Mutational analysis of a nanobody designed against a HigB family toxin

The target was a type II toxin-antitoxin system HigB family toxin from Pseudomonadaceae, with the sequence: MRLLGRDKLLPLKGKSEQIDKWISSWVSEIANANWKSPDELIEQYPSAQKVKEGHFSFCVCSSRYFIELTIAFAQGIAIITAPIKKL

The starting nanobody, numbered sequentially along its chain, was: QVQLVESGGGSVQAGGSLRLSCAASGYTLSSYRNGWFRQAPGKEREGVAALSSNGRYTYYADSVKGRFTVSLDNAKNTVYLQMNSLKPEDTALYYCAAGSLDRPLLRYPEFAAYWGQGTQVTVSA

A model of the two together, with the target as the first chain:
Amino acid sequence: MRLLGRDKLLPLKGKSEQIDKWISSWVSEIANANWKSPDELIEQYPSAQKVKEGHFSFCVCSSRYFIELTIAFAQGIAIITAPIKKL
Amino acid sequence: QVQLVESGGGSVQAGGSLRLSCAASGYTLSSYRNGWFRQAPGKEREGVAALSSNGRYTYYADSVKGRFTVSLDNAKNTVYLQMNSLKPEDTALYYCAAGSLDRPLLRYPEFAAYWGQGTQVTVSA
Repeated sequence: MRLLGRDKLLPLKGKSEQIDKWISSWVSEIANANWKSPDELIEQYPSAQKVKEGHFSFCVCSSRYFIELTIAFAQGIAIITAPIKKL
Repeated sequence: QVQLVESGGGSVQAGGSLRLSCAASGYTLSSYRNGWFRQAPGKEREGVAALSSNGRYTYYADSVKGRFTVSLDNAKNTVYLQMNSLKPEDTALYYCAAGSLDRPLLRYPEFAAYWGQGTQVTVSA
């Protein structure tokens, strides 16, 4: 996937070493992914939640922070939105 | 109770090959991420190779890409590491590990929840 919007992750950088390692691993896996469908994304990340068509939410390292990813599967483009802390 | 048992370690000359096995019990491979780590004397434990629960998505450390292949056999509940073109730098205690599906592939020891006891691999020049 061509991954855009990595700068949106900056507010999470440095919160903890574990979050930093989780994010760097996640970014690498999304960038190298060849997901052709939502099913392939869920196959690699079973705990990701489909928010709406083409929009997925990932829990960051069992924290209260989530990353939302917008994906155009046909174009191979993934876009990071700003992290969202959930109650 | 979750148990991981490694086997297949040994001594080999540089350029040789070894295949490590990790027999898992107390869980099914499809319920976890699975992978291999290694630790050389005086060094930190490092991720070597990892795969998703269905084996379709993999990670390899840059130092082993093209030489090592991780795979699984769900019928035997066993994870394998095929190590080709071995170098003296590959000498280490090799560990099998399992981790939660809510984490990325097992690149870092912190992503693992369960560990085997390790199998020694020694590669002489």

Every structure and outcome described here was computed, and none rests on a binding measurement.

The first design carried Y108D in CDR3, and predicted affinity decreased sharply. In the starting nanobody, the ring of Tyr108 lay against Lys21 of the target, whereas the variant could not be placed on the toxin with confidence. Although aspartate might seem a natural partner for lysine, the result suggested that the broad surface of the ring mattered more here than an opposite charge.

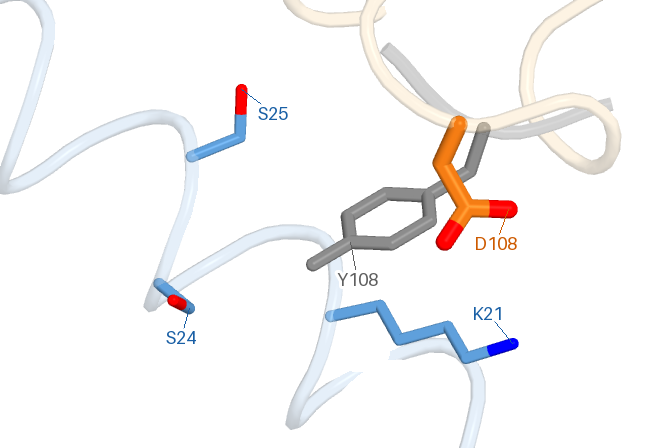
The Y108D mutation beside target Lys21, Ser24 and Ser25, with the old side chain in gray, the new one in orange and target residues in blue. Dashes in these pictures mark polar contacts in a single prediction; only those that persist from model to model count as bonds in the text.

Combining Y57R in CDR2 with P104F in CDR3 gave a large predicted loss. Tyr57 had rested against the target's Trp35 and Gln44 and hydrogen bonded to the backbone of Glu40, while Pro104 had sat against target Trp22 and Ser25. No reliable binding mode emerged for the variant. Either the loss of the tyrosine ring or the exchange of a compact, rigid proline for a bulky residue could have been responsible.

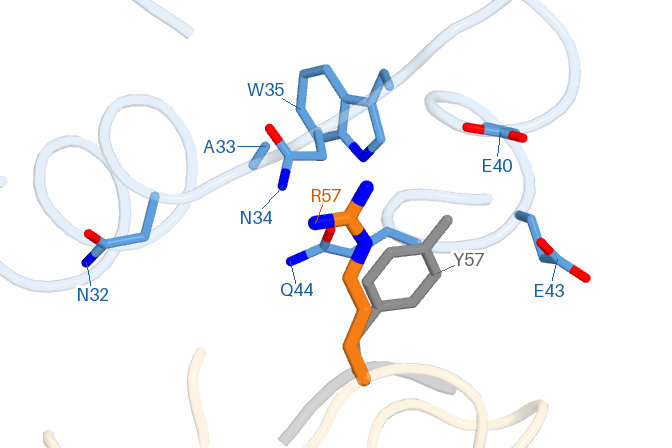
The Y57R mutation, with the variant laid onto the earlier design's pose, near target residues including Trp35, Glu40, Glu43 and Gln44.

With Y108V, predicted affinity decreased. Valine still touched target Lys21, but the nanobody's Phe111 lost its contact with that lysine, and Leu105 parted from target Glu29. Nanobody Arg33 and Tyr59 engaged Glu29 instead, and Tyr59 also hydrogen bonded to target Gln44. The smaller side chain appeared to let the interface shift into a less favorable arrangement.

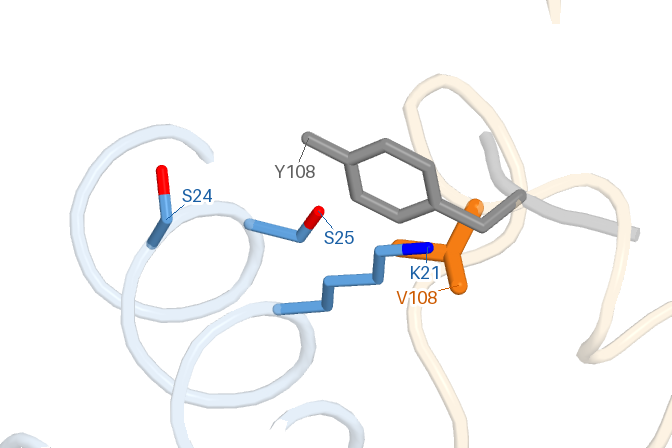
The Y108V mutation with target Lys21, Ser24 and Ser25.

The CDR3 mutation L105I also produced a predicted loss. Like leucine, isoleucine lay against target Glu29 and hydrogen bonded to it through the backbone, but the nearby nanobody residue Arg107 no longer rested on target Ser25. Branching closer to the main chain may have altered the local shape of the loop.

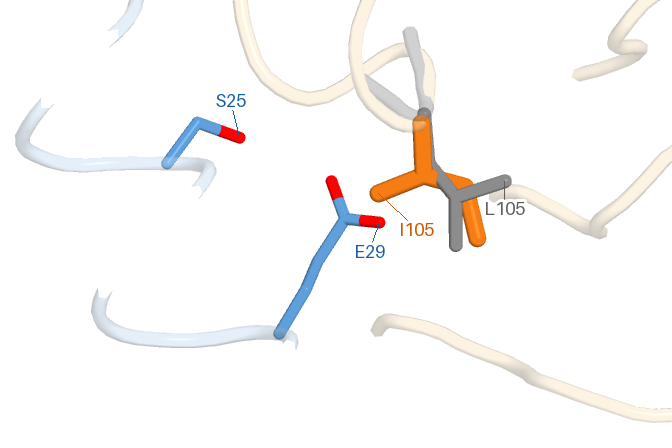
The L105I mutation with target Ser25 and Glu29.

A design containing Y108F and F111A showed a steep decrease in predicted affinity. Both original CDR3 rings had contacted target Lys21, and Phe111 had also covered Trp22 and Ser25 on the same helix. The modelled placement of the variant was uncertain. Removing the ring at 111 was chemically more drastic than removing the hydroxyl at 108, but their effects were not separated.

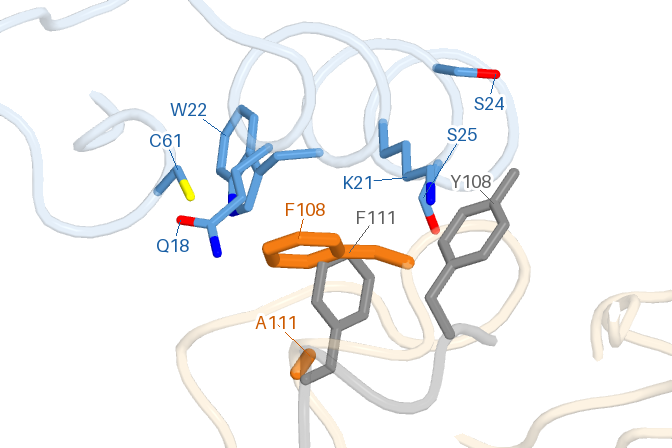
The Y108F and F111A mutations near target residues including Lys21, Trp22 and Ser25.

Introducing A113D in CDR3 increased predicted affinity, and this design became the current lead. Neither alanine nor aspartate made a persistent contact with the toxin, so direct interactions did not explain the gain. An effect on loop conformation or overall charge was possible.

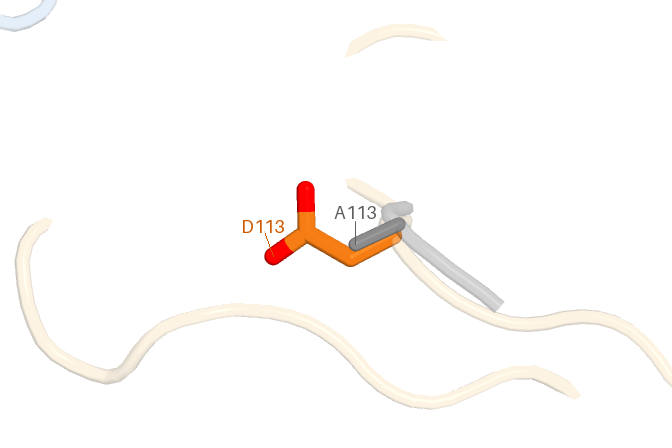
The A113D mutation, with no target residue close enough to be drawn.

Adding L101N and F111H to the current lead brought a large predicted loss. Leu101 in CDR3 had made a nonpolar contact with target Pro46, and Phe111 had lain across target Lys21, Trp22 and Ser25. Both replacements were more polar, and the variant had no dependable position on the toxin. This was consistent with a need for hydrophobic surface at one or both sites.

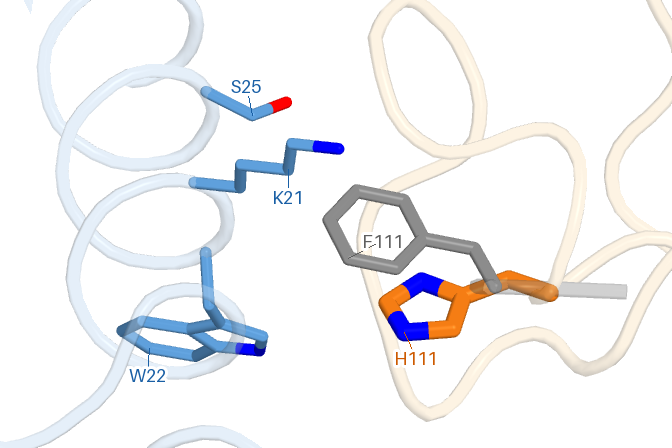
The F111H mutation with target Lys21, Trp22 and Ser25.

Predicted affinity decreased markedly with L105F. Phenylalanine preserved both the backbone hydrogen bond and the close contact with target Glu29, and a potentially repulsive approach of nanobody Glu110 to target Glu17 disappeared. These contacts offered no explanation for the size of the loss.

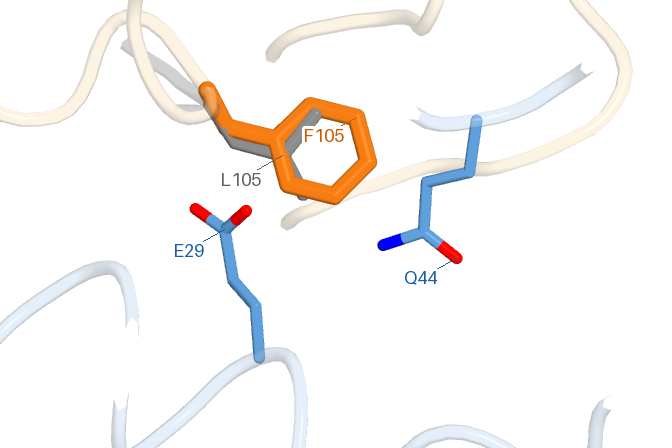
The L105F mutation with target Glu29 and Gln44.

The next design, F111Y, gave a predicted loss. Where phenylalanine had fitted against target Lys21, Trp22 and Ser25, tyrosine instead hydrogen bonded to the backbone of Lys21 and Trp22. Nanobody Asp102 lost its hydrogen bond to target Ser62, and Pro104 lost contact with target Trp26. In CDR2, Arg56 gained a salt bridge to target Glu40, and Tyr57 reached target Ala33 and Asn34. Accommodating the extra hydroxyl seemed to displace CDR3, at a cost that the new interactions did not repay.

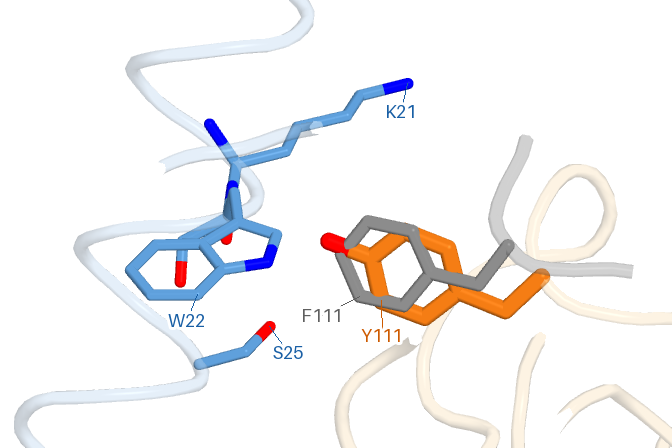
The F111Y mutation with target Lys21, Trp22 and Ser25.

The paired CDR3 mutations D102E and R103Y yielded a predicted gain, and this design, which retained A113D, became the current lead. Glu102 kept the hydrogen bond that aspartate had made to target Ser62, while adding contact with Cys59 and a backbone hydrogen bond to Trp22. Arg103 had only grazed target Trp22 and Tyr45, whereas Tyr103 settled against Trp22 and Cys61 and hydrogen bonded to Gln18. Nanobody Leu101 and Glu110 also formed backbone hydrogen bonds to target Ser47 and Gln18, respectively. A longer acid and a ring suited to the tryptophan and cysteine could both have helped to seat the loop, and neither could be credited alone.

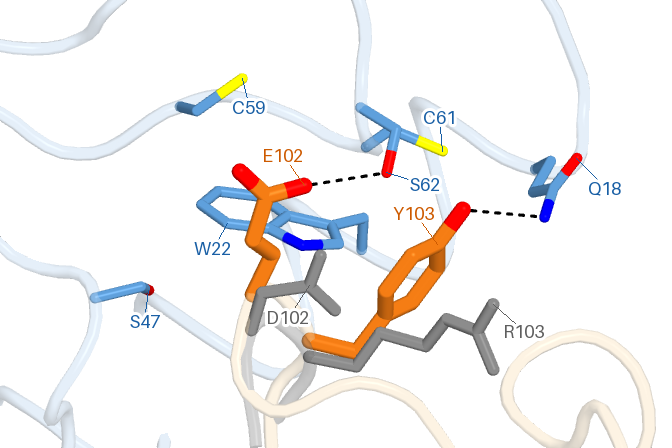
The D102E and R103Y mutations with target Gln18, Trp22, Ser47, Cys59, Cys61 and Ser62.

When L105F was tested on this new background, predicted affinity again decreased, though less severely. The ring maintained the interactions with target Glu29 and extended to Gln44, and nanobody Arg107 gained a hydrogen bond to target Ser28. The added contacts therefore brought no net benefit, perhaps because leucine's shape fitted this site better.

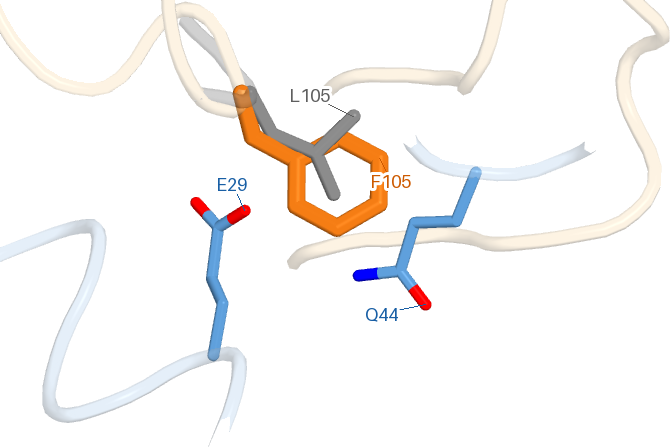
The L105F mutation with target Glu29 and Gln44.

A predicted loss followed Y103T. Threonine only brushed target Trp22 and Tyr45, giving up tyrosine's close fit against Trp22 and Cys61 and its hydrogen bond to Gln18. The backbone hydrogen bond from nanobody Leu101 to target Ser47 also disappeared. The short side chain probably left the site underfilled and the adjoining loop less well supported.

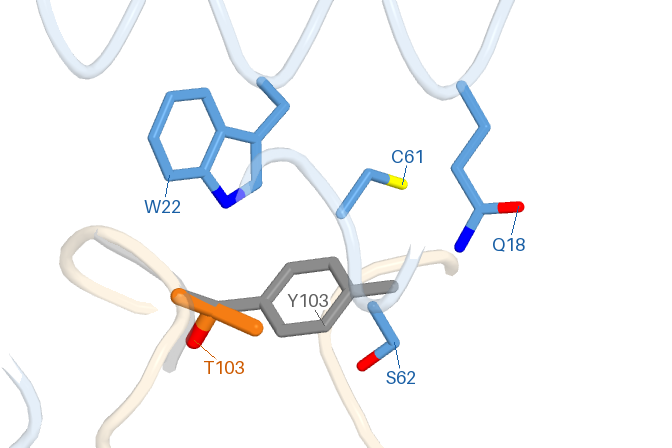
The Y103T mutation with target Gln18, Trp22, Cys61 and Ser62.

Together, R33N in CDR1 and Y57N in CDR2 decreased predicted affinity substantially. Arg33 had hydrogen bonded to the backbone of target Gln44, while Tyr57 had contacted target Trp35, Glu43 and Gln44 and bonded to the backbone of Glu40. No trustworthy model of the complex was obtained. Asparagine offered neither the reach of arginine nor the surface of tyrosine, and either deficit might have weakened the hold on this region.

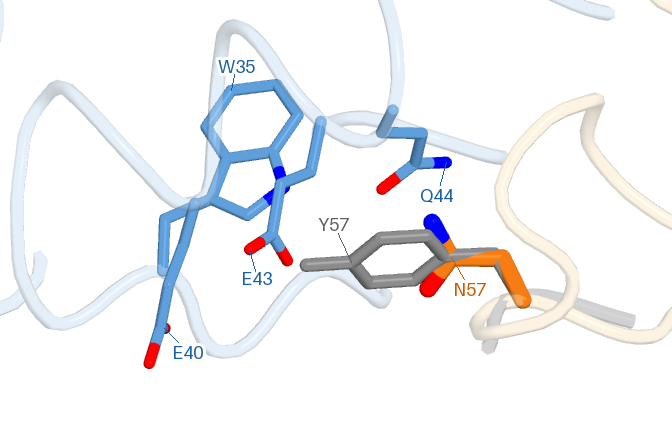
The Y57N mutation, with the variant laid onto the earlier design's pose, beside target Trp35, Glu40, Glu43 and Gln44.

For E102D combined with L105Y, the outcome was a large predicted loss. Asp102 retained the backbone hydrogen bond to target Trp22 but exchanged its contacts with Cys59 and Ser62 for a hydrogen bond to Ser47. Tyr105 kept the interactions with target Glu29 and both touched and hydrogen bonded to Gln44, while nanobody Glu110 lost its backbone bond to target Gln18. The shorter acid may have contributed, but phenylalanine had already been unfavorable at 105, so the ring there was also a plausible cause.

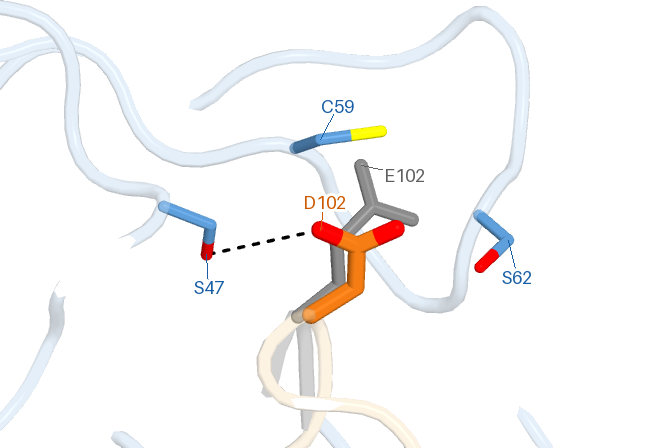
The E102D mutation with target Ser47, Cys59 and Ser62.

The Y103F mutation left predicted affinity essentially unchanged, and the current lead kept its tyrosine. Phenylalanine could not hydrogen bond to target Gln18, but it still lay against Trp22 and Cys61. This comparison indicated that the ring supplied most of the value of Tyr103 and that its hydroxyl was dispensable.

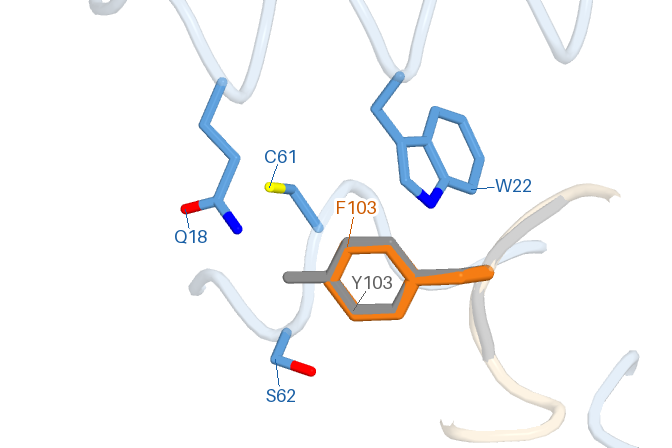
The Y103F mutation with target Gln18, Trp22, Cys61 and Ser62.

A pronounced predicted loss accompanied R33D and Y103N. The variant lacked both the arginine that had reached the backbone of target Gln44 and the ring that had covered target Trp22 and Cys61, and its binding mode remained unresolved. Aspartate at 33 may also have been repelled by nearby target glutamates, although the pairing obscured each mutation's share.

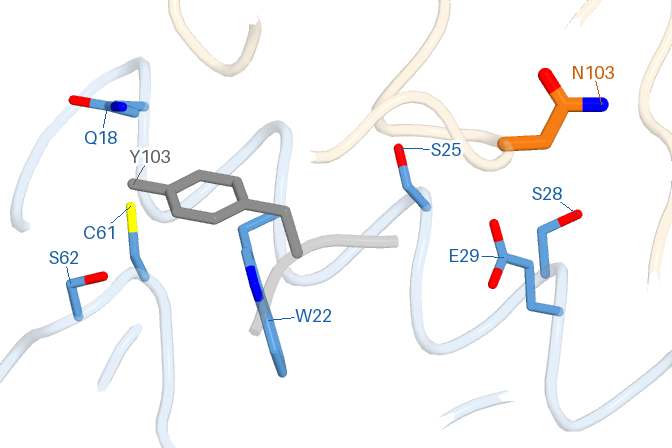
The Y103N mutation, with the variant laid onto the earlier design's pose, near target residues including Gln18, Trp22 and Cys61.

Predicted affinity decreased with Y103S. Like threonine, serine made only glancing contact with target Trp22 and Tyr45. Nanobody Glu102 came to rest against target Ser47, but the backbone hydrogen bonds from Leu101 to Ser47 and from Glu102 to Trp22 were lost. This supported the inference that a ring at 103 helped hold the neighboring main chain against the toxin.

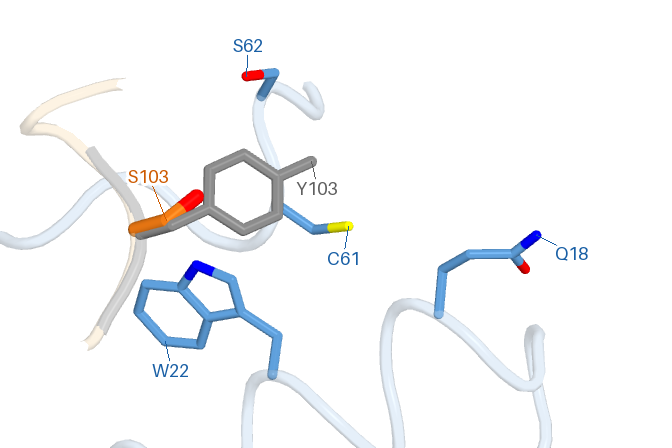
The Y103S mutation with target Gln18, Trp22, Cys61 and Ser62.

The best design overall carried D102E, R103Y and A113D. It showed a large predicted gain in affinity over the starting nanobody, and its interface was modelled with confidence.

Its sequence was: QVQLVESGGGSVQAGGSLRLSCAASGYTLSSYRNGWFRQAPGKEREGVAALSSNGRYTYYADSVKGRFTVSLDNAKNTVYLQMNSLKPEDTALYYCAAGSLEYPLLRYPEFADYWGQGTQVTVSA

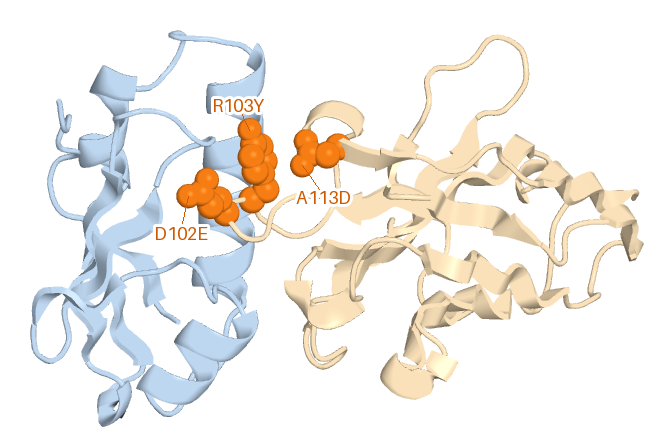
The whole final complex, with the target in pale blue, the nanobody in pale orange and the side chains that differ from the start as orange spheres.

Taken together, the predictions favored a CDR3 fitted closely against the target helix bearing Lys21, Trp22, Ser25 and Glu29. They favored tyrosine or phenylalanine at nanobody position 103, against target Trp22 and Cys61, along with Tyr108 beside target Lys21, an unhydroxylated phenylalanine at 111 and leucine at 105. Glu102, reaching target Cys59 and Ser62, was favored in combination with Tyr103, and Asp113 helped without a steady contact. Nanobody Leu101 and Pro104 supplied nonpolar contacts, while Arg33 and Tyr57 held the region around target Gln44. These residues appeared worth retaining, although they were changed only in paired mutations. The predictions argued against small polar residues at 103, aspartate or valine at 108, tyrosine at 111, and isoleucine or aromatic residues at 105. New hydrogen bonds were generally a poor exchange when they came at the expense of a well-fitted ring.